This site on an HNH nuclease domain-containing protein poses a mixed chemical problem. A cysteine-containing loop exposes backbone groups that can take hydrogen bonds, while a neighbouring helix sets small alanines among long polar and positively charged side chains. A binder, here a nanobody, has to fit both surfaces at once. The structures and binding effects described here may be plausible, but all are computed, not measured.

Target sequence: MAKSRRAKACDISQAVKAKVWERDQHRCIFCGSAVNVMPNAHVVPASDGGMGIEENIITACTRLAENDCHFRFDNGTKEERAAMYAQARAHLKQFYPNLENIEVRYKKYRF

Starting nanobody: QVQLVESGGGLVQAGGSLRLSCAASGFTEIVWRMEWYRQAPGKEREGVAAIWIIGHGTRYADSVKGRFTISRDNAKNTVYLQMNSLKPEDTAVYYCNVKVVTSEETVVDYWGQGTQVTVSA

Numbering is sequential along each chain, with no antibody scheme. Every replacement is in the nanobody and is made on the parent sequence, the best design so far. Initially, CDR1 and CDR2 hold the target's loop, with Trp32 and Trp52 hydrogen-bonding to the backbone of its Ile29, while CDR3 lies along the helix.

## Step 1: Positions 54 and 55

In CDR2, isoleucine 54 goes to tryptophan and glycine 55 to valine. Ile54 grazes the target's Phe30, Arg72 and Gln87, and Gly55 its Cys31 and Asn67. Computed binding goes down, and no reliable pose emerges. The added bulk may crowd the loop, though either replacement could be responsible.

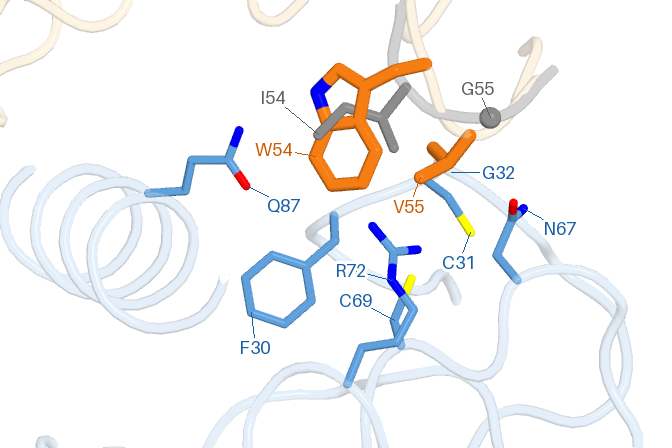
Trp54 and Val55, overlaid on the parent's pose near target Phe30, Cys31 and Arg72, with old side chains gray, new ones orange and target residues blue. Throughout, dashed lines are the polar contacts of just the one model drawn; the description keeps to bonds found in a majority of the models.

## Step 2: Positions 55 and 105

Glycine 55 to tyrosine is paired with glutamate 105 to phenylalanine. Besides the glycine's light contacts, the parent has Glu105 of CDR3 resting on target Ala86 and forming salt bridges with Arg89 and Lys93. Predicted affinity is far lower, and the pose is uncertain. Phenylalanine cannot form those bridges, a likely cost, but the tyrosine may contribute too.

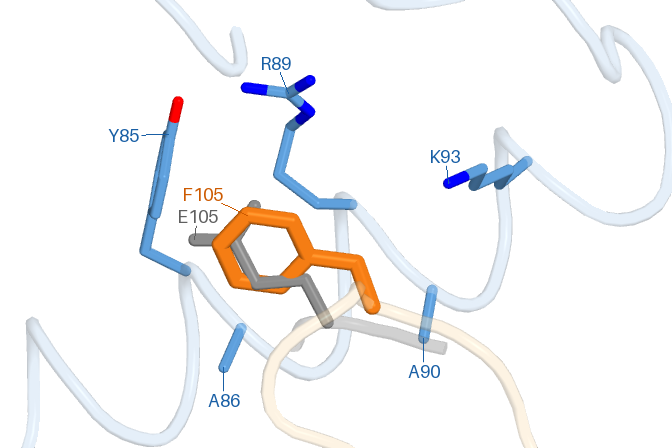
Glutamate 105 to phenylalanine, with target Ala86, Arg89 and Lys93.

## Step 3: Position 101

Valine 101, in CDR3, sits against the target's Ala86, Gln87 and Ala90. Changed to phenylalanine, it leaves the nanobody much less likely to bind, by the model. No dependable pose results; presumably the alanines let the helix approach too closely to admit a ring.

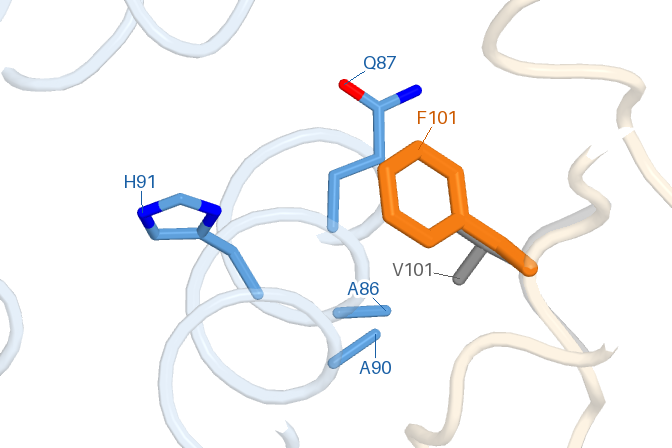
Valine 101 to phenylalanine, with target Ala86, Gln87 and Ala90.

## Step 4: Position 50

Alanine 50 to glutamate alters a CDR2 residue with no lasting target contact. Computed binding is essentially unchanged. The glutamate finds no steady partner either, and is not kept.

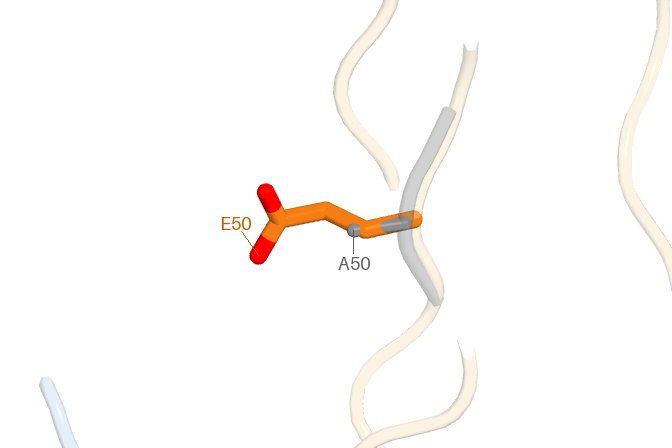
Alanine 50 to glutamate, with no target residue close enough to draw.

## Step 5: Position 52

Tryptophan 52 to tyrosine changes the ring that covers target Cys31 and Gly32 and bonds to the Ile29 backbone. Predicted affinity stays about level. Tyrosine loses that bond but adds target Phe30 to its packing. Elsewhere, nanobody Ile30 gains contact with target Ala83, while Thr58 and Arg59 lose contacts with the loop. These shifts seem to cancel, and tryptophan stays.

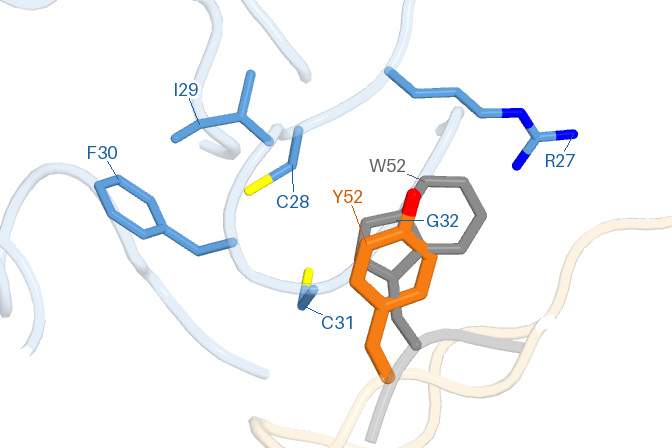
Tryptophan 52 to tyrosine, with target Ile29, Phe30, Cys31 and Gly32.

## Step 6: Positions 55 and 107

Glycine 55, beside target Cys31, goes to serine, and valine 107, which lies on target Ala90 and Gln94, to alanine. The variant is less likely to bind, by the model, and cannot be placed reliably. Lost helix packing or a more constrained CDR2 could each explain this.

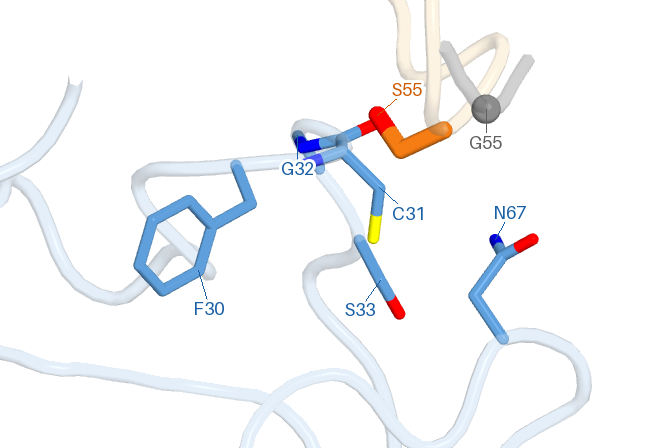
Glycine 55 to serine, overlaid on the parent's pose near target Cys31 and Asn67.

## Step 7: Position 55

Glycine 55 to tyrosine now comes alone, at the residue that brushes target Cys31 and Asn67. Computed binding goes down, with no settled pose. The position may need glycine's small size or backbone freedom. The drop is smaller than in step 2, suggesting that Phe105 carried its own cost there.

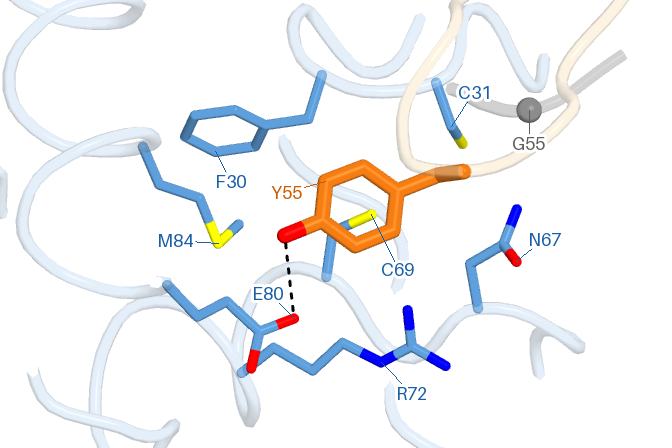
Glycine 55 to tyrosine, with target Cys31, Asn67 and Arg72.

## Step 8: Position 101

Valine 101 to histidine puts a polar ring where the parent meets target Ala86, Gln87 and Ala90. Predicted affinity is much lower, and the placement is unreliable. As with phenylalanine, the ring probably does not fit.

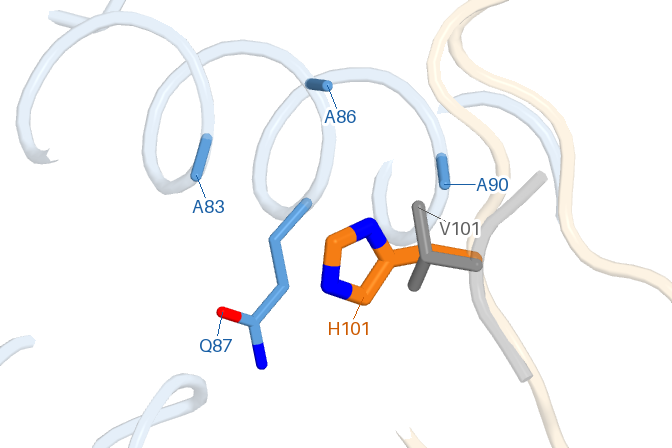
Valine 101 to histidine, with target Ala86, Gln87 and Ala90.

## Step 9: Positions 105 and 106

Glutamate 105 to aspartate shortens the side chain bridging target Arg89 and Lys93, while threonine 106 to tyrosine enlarges one that skims Ala90 and Lys93. Computed binding hardly moves. Asp105 still rests on Ala86 and Arg89 but loses both salt bridges and a backbone hydrogen bond. Tyr106 lies against Lys93, perhaps compensating. Neither is adopted here.

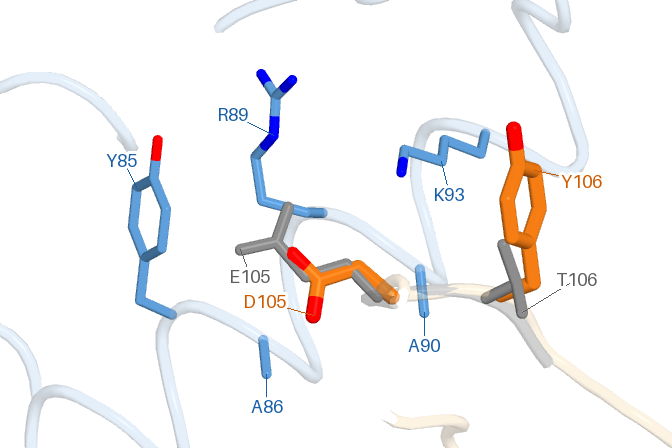
Glutamate 105 to aspartate and threonine 106 to tyrosine, with target Arg89 and Lys93.

## Step 10: Position 101

Valine 101 to lysine brings length and charge to the contact with target Ala86, Gln87 and Ala90. By the model, this nanobody is far less likely to bind, and its pose is undetermined. Burying a charge against alanines would be costly, and lysine, like the rings, may simply be too large.

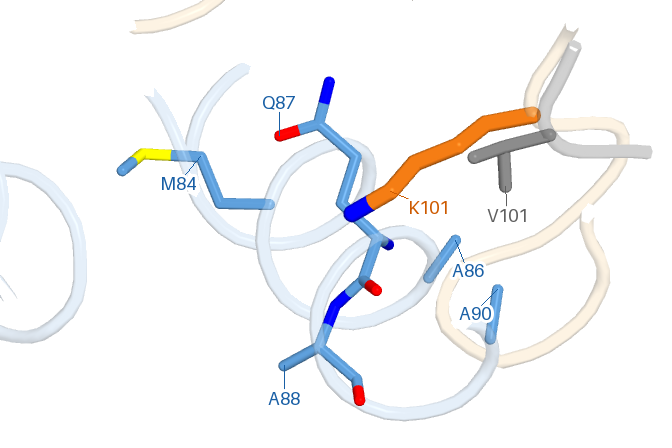
Valine 101 to lysine, overlaid on the parent's pose near target Ala86, Gln87 and Ala90.

## Step 11: Positions 54 and 106

Isoleucine 54 to methionine accompanies threonine 106 to tyrosine. The old residues only brush the target, Ile54 at Phe30, Arg72 and Gln87, and Thr106 at Ala90 and Lys93. Computed binding goes up, and both replacements enter the parent sequence. Met54 settles against target Phe30, Cys69 and Met84, with a backbone hydrogen bond to Asn67; Tyr106 again covers Lys93, though nanobody Arg59 loses packing on target Gln25. A flexible, unbranched chain plausibly reaches this hydrophobic patch better, but the credit cannot be divided.

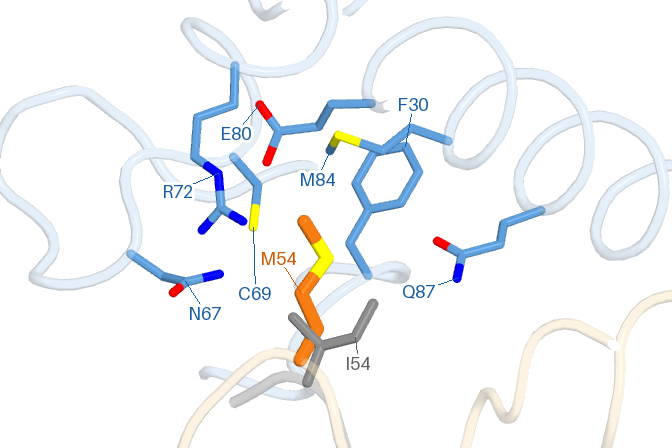
Isoleucine 54 to methionine, with target Phe30, Asn67, Cys69 and Met84.

## Step 12: Position 101

Valine 101 to isoleucine adds one carbon against target Ala86, Gln87 and Ala90. Predicted affinity is about the same, as are the contacts. A compact aliphatic side chain apparently suffices, and valine remains.

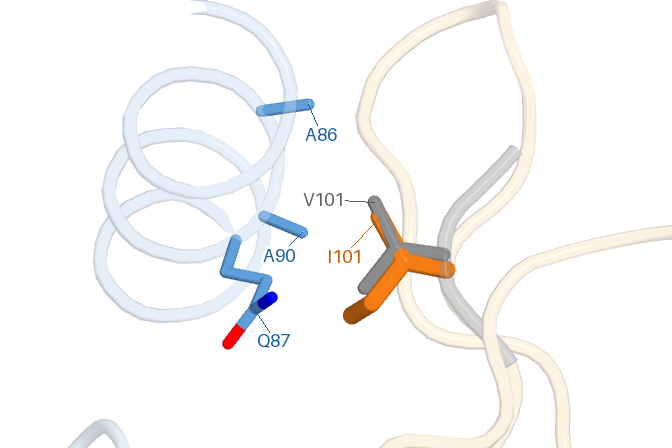
Valine 101 to isoleucine, with target Ala86, Gln87 and Ala90.

## Step 13: Position 54

Methionine 54 to glutamate puts a charge where the parent touches target Phe30, Cys69 and Met84. The variant is about as likely to bind, by the model. Glu54 trades those contacts for a salt bridge with target Arg72, so the position seems to offer two comparable solutions. Methionine is retained.

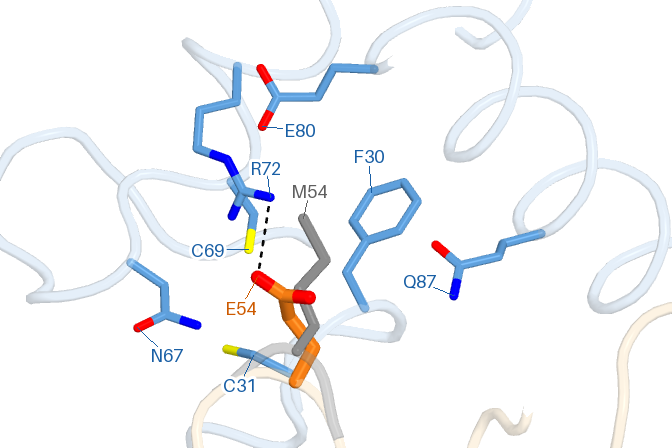
Methionine 54 to glutamate, with target Phe30, Cys69 and Arg72.

## Step 14: Position 107

Valine 107 to leucine lengthens the residue on target Ala90 and Gln94. Computed binding holds steady. Leucine keeps only the Gln94 contact, and nanobody Trp52 loses its bond to target Ile29, seemingly at little cost. Valine stays.

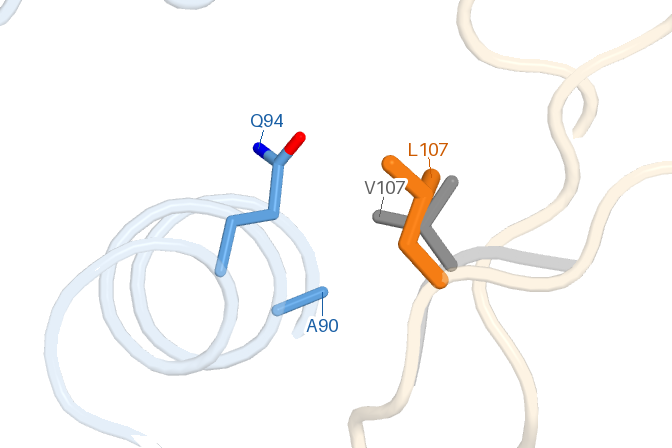
Valine 107 to leucine, with target Ala90 and Gln94.

## Step 15: Position 100

Valine 100 to alanine trims a CDR3 residue that has no persistent contact with the target. Predicted affinity is higher, and the replacement is carried forward. Ala100 makes no steady contact either, so the interface does not explain the gain; an effect on CDR3's shape is possible.

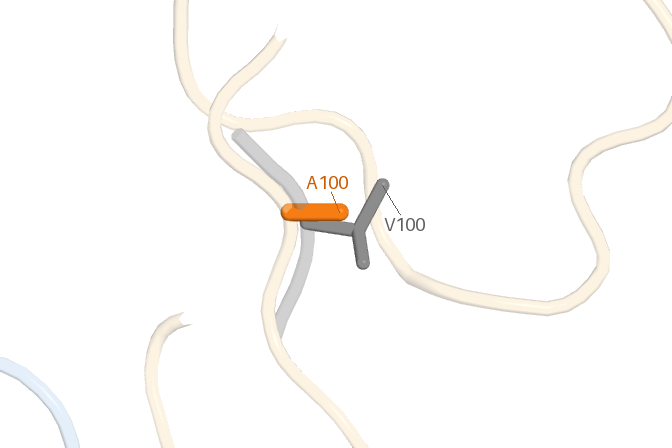
Valine 100 to alanine, with no target residue close enough to draw.

## Step 16: Positions 54 and 107

Methionine 54, on target Phe30, Cys69 and Met84, returns to isoleucine, while valine 107, on Ala90 and Gln94, also goes to isoleucine. Computed binding goes down sharply. Ile107 preserves valine's contacts, whereas Ile54 only skims the patch and lacks the bond to target Asn67. That points to position 54, without isolating it.

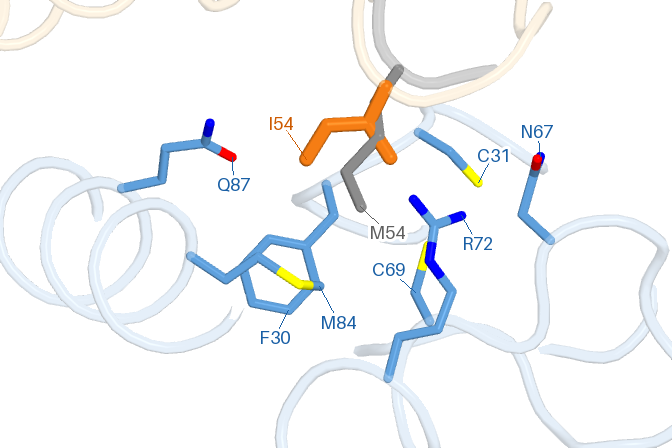
Methionine 54 to isoleucine, with target Phe30, Asn67, Cys69 and Met84.

## Step 17: Positions 55 and 105

Glycine 55 to alanine comes with glutamate 105 to asparagine. Gly55 now grazes only target Cys31; Glu105 bridges Arg89 and Lys93 but also lies near the target's like-charged Glu100. Predicted affinity is far lower. Ala55 rests on Cys31, and Asn105 keeps the packing and backbone bond but forms no salt bridges. Since aspartate also lost them, with little net effect in step 9, the missing charge or the glycine replacement may matter more than the bridges themselves.

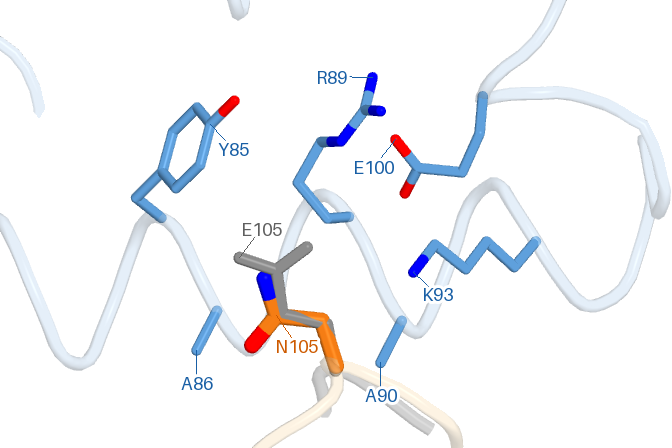
Glutamate 105 to asparagine, with target Arg89, Lys93 and Glu100.

## Step 18: Position 30

In CDR1, isoleucine 30 to phenylalanine changes a residue now lying against target Ala83 and Gln87. The nanobody becomes less likely to bind, by the model. The ring keeps Gln87 but loses Ala83, and Met54 slips off target Cys69, suggesting that the bulk disturbs the neighbouring fit.

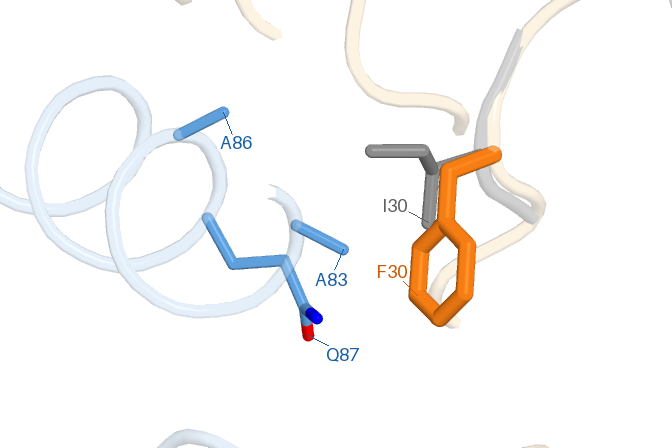
Isoleucine 30 to phenylalanine, with target Ala83 and Gln87.

## Step 19: Position 30

Isoleucine 30 to glutamine offers a polar group to the same target residues, Ala83 and Gln87. Computed binding goes up, and the replacement is kept. Gln30 preserves both packing contacts and hydrogen-bonds to Gln87 and the Ala83 backbone, while nanobody Trp32 gains contact with Gln87. The slender amide probably satisfies polar groups that isoleucine could only cover.

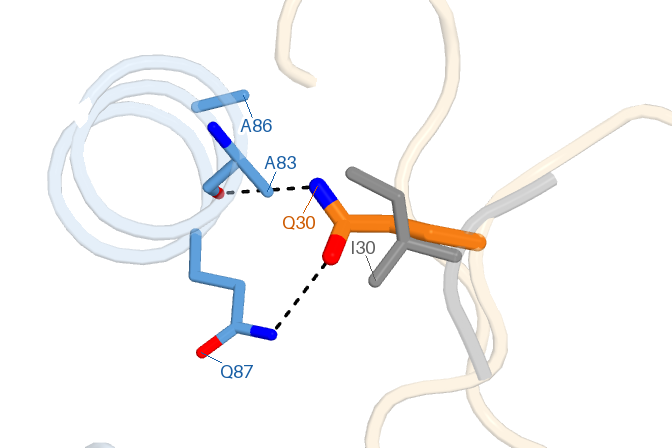
Isoleucine 30 to glutamine, with target Ala83 and Gln87.

## What this target wants

The best design carries Gln30, Met54, Ala100 and Tyr106. Its predicted affinity is far higher than the starting nanobody's, and its interface is confidently modelled.

Final nanobody: QVQLVESGGGLVQAGGSLRLSCAASGFTEQVWRMEWYRQAPGKEREGVAAIWIMGHGTRYADSVKGRFTISRDNAKNTVYLQMNSLKPEDTAVYYCNVKAVTSEEYVVDYWGQGTQVTVSA

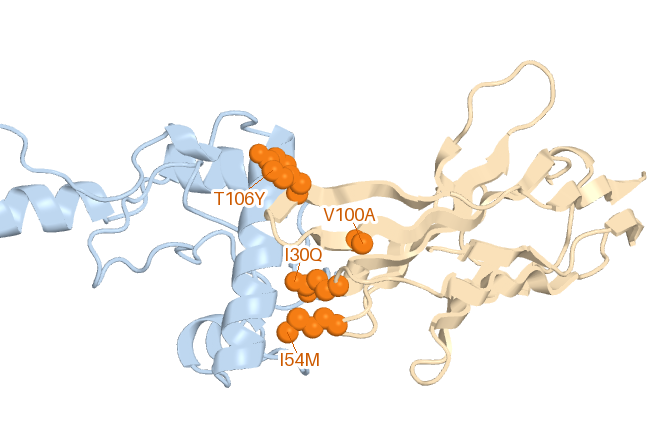
The final complex, with the target pale blue, the nanobody pale orange and the changed side chains as orange spheres.

At the target's loop, the predictions favor keeping nanobody Trp32 and an aromatic residue at 52, alongside the hydrogen bonds from Gly57, Thr58 and Arg59. Position 54 suits an unbranched chain, either methionine for the hydrophobic patch or glutamate for target Arg72.

Along the helix, they favor glutamine at nanobody position 30, valine or isoleucine at 101, an acidic residue at 105 facing target Arg89 and Lys93, and valine or leucine at 107. Tyr106 fits over Lys93, though it is never tested alone, and alanine is preferred to valine at 100.

The predictions argue against rings or lysine at 101 and phenylalanine at 30. They also discourage replacing Gly55 or removing the charge at 105, although most of that evidence comes from paired replacements.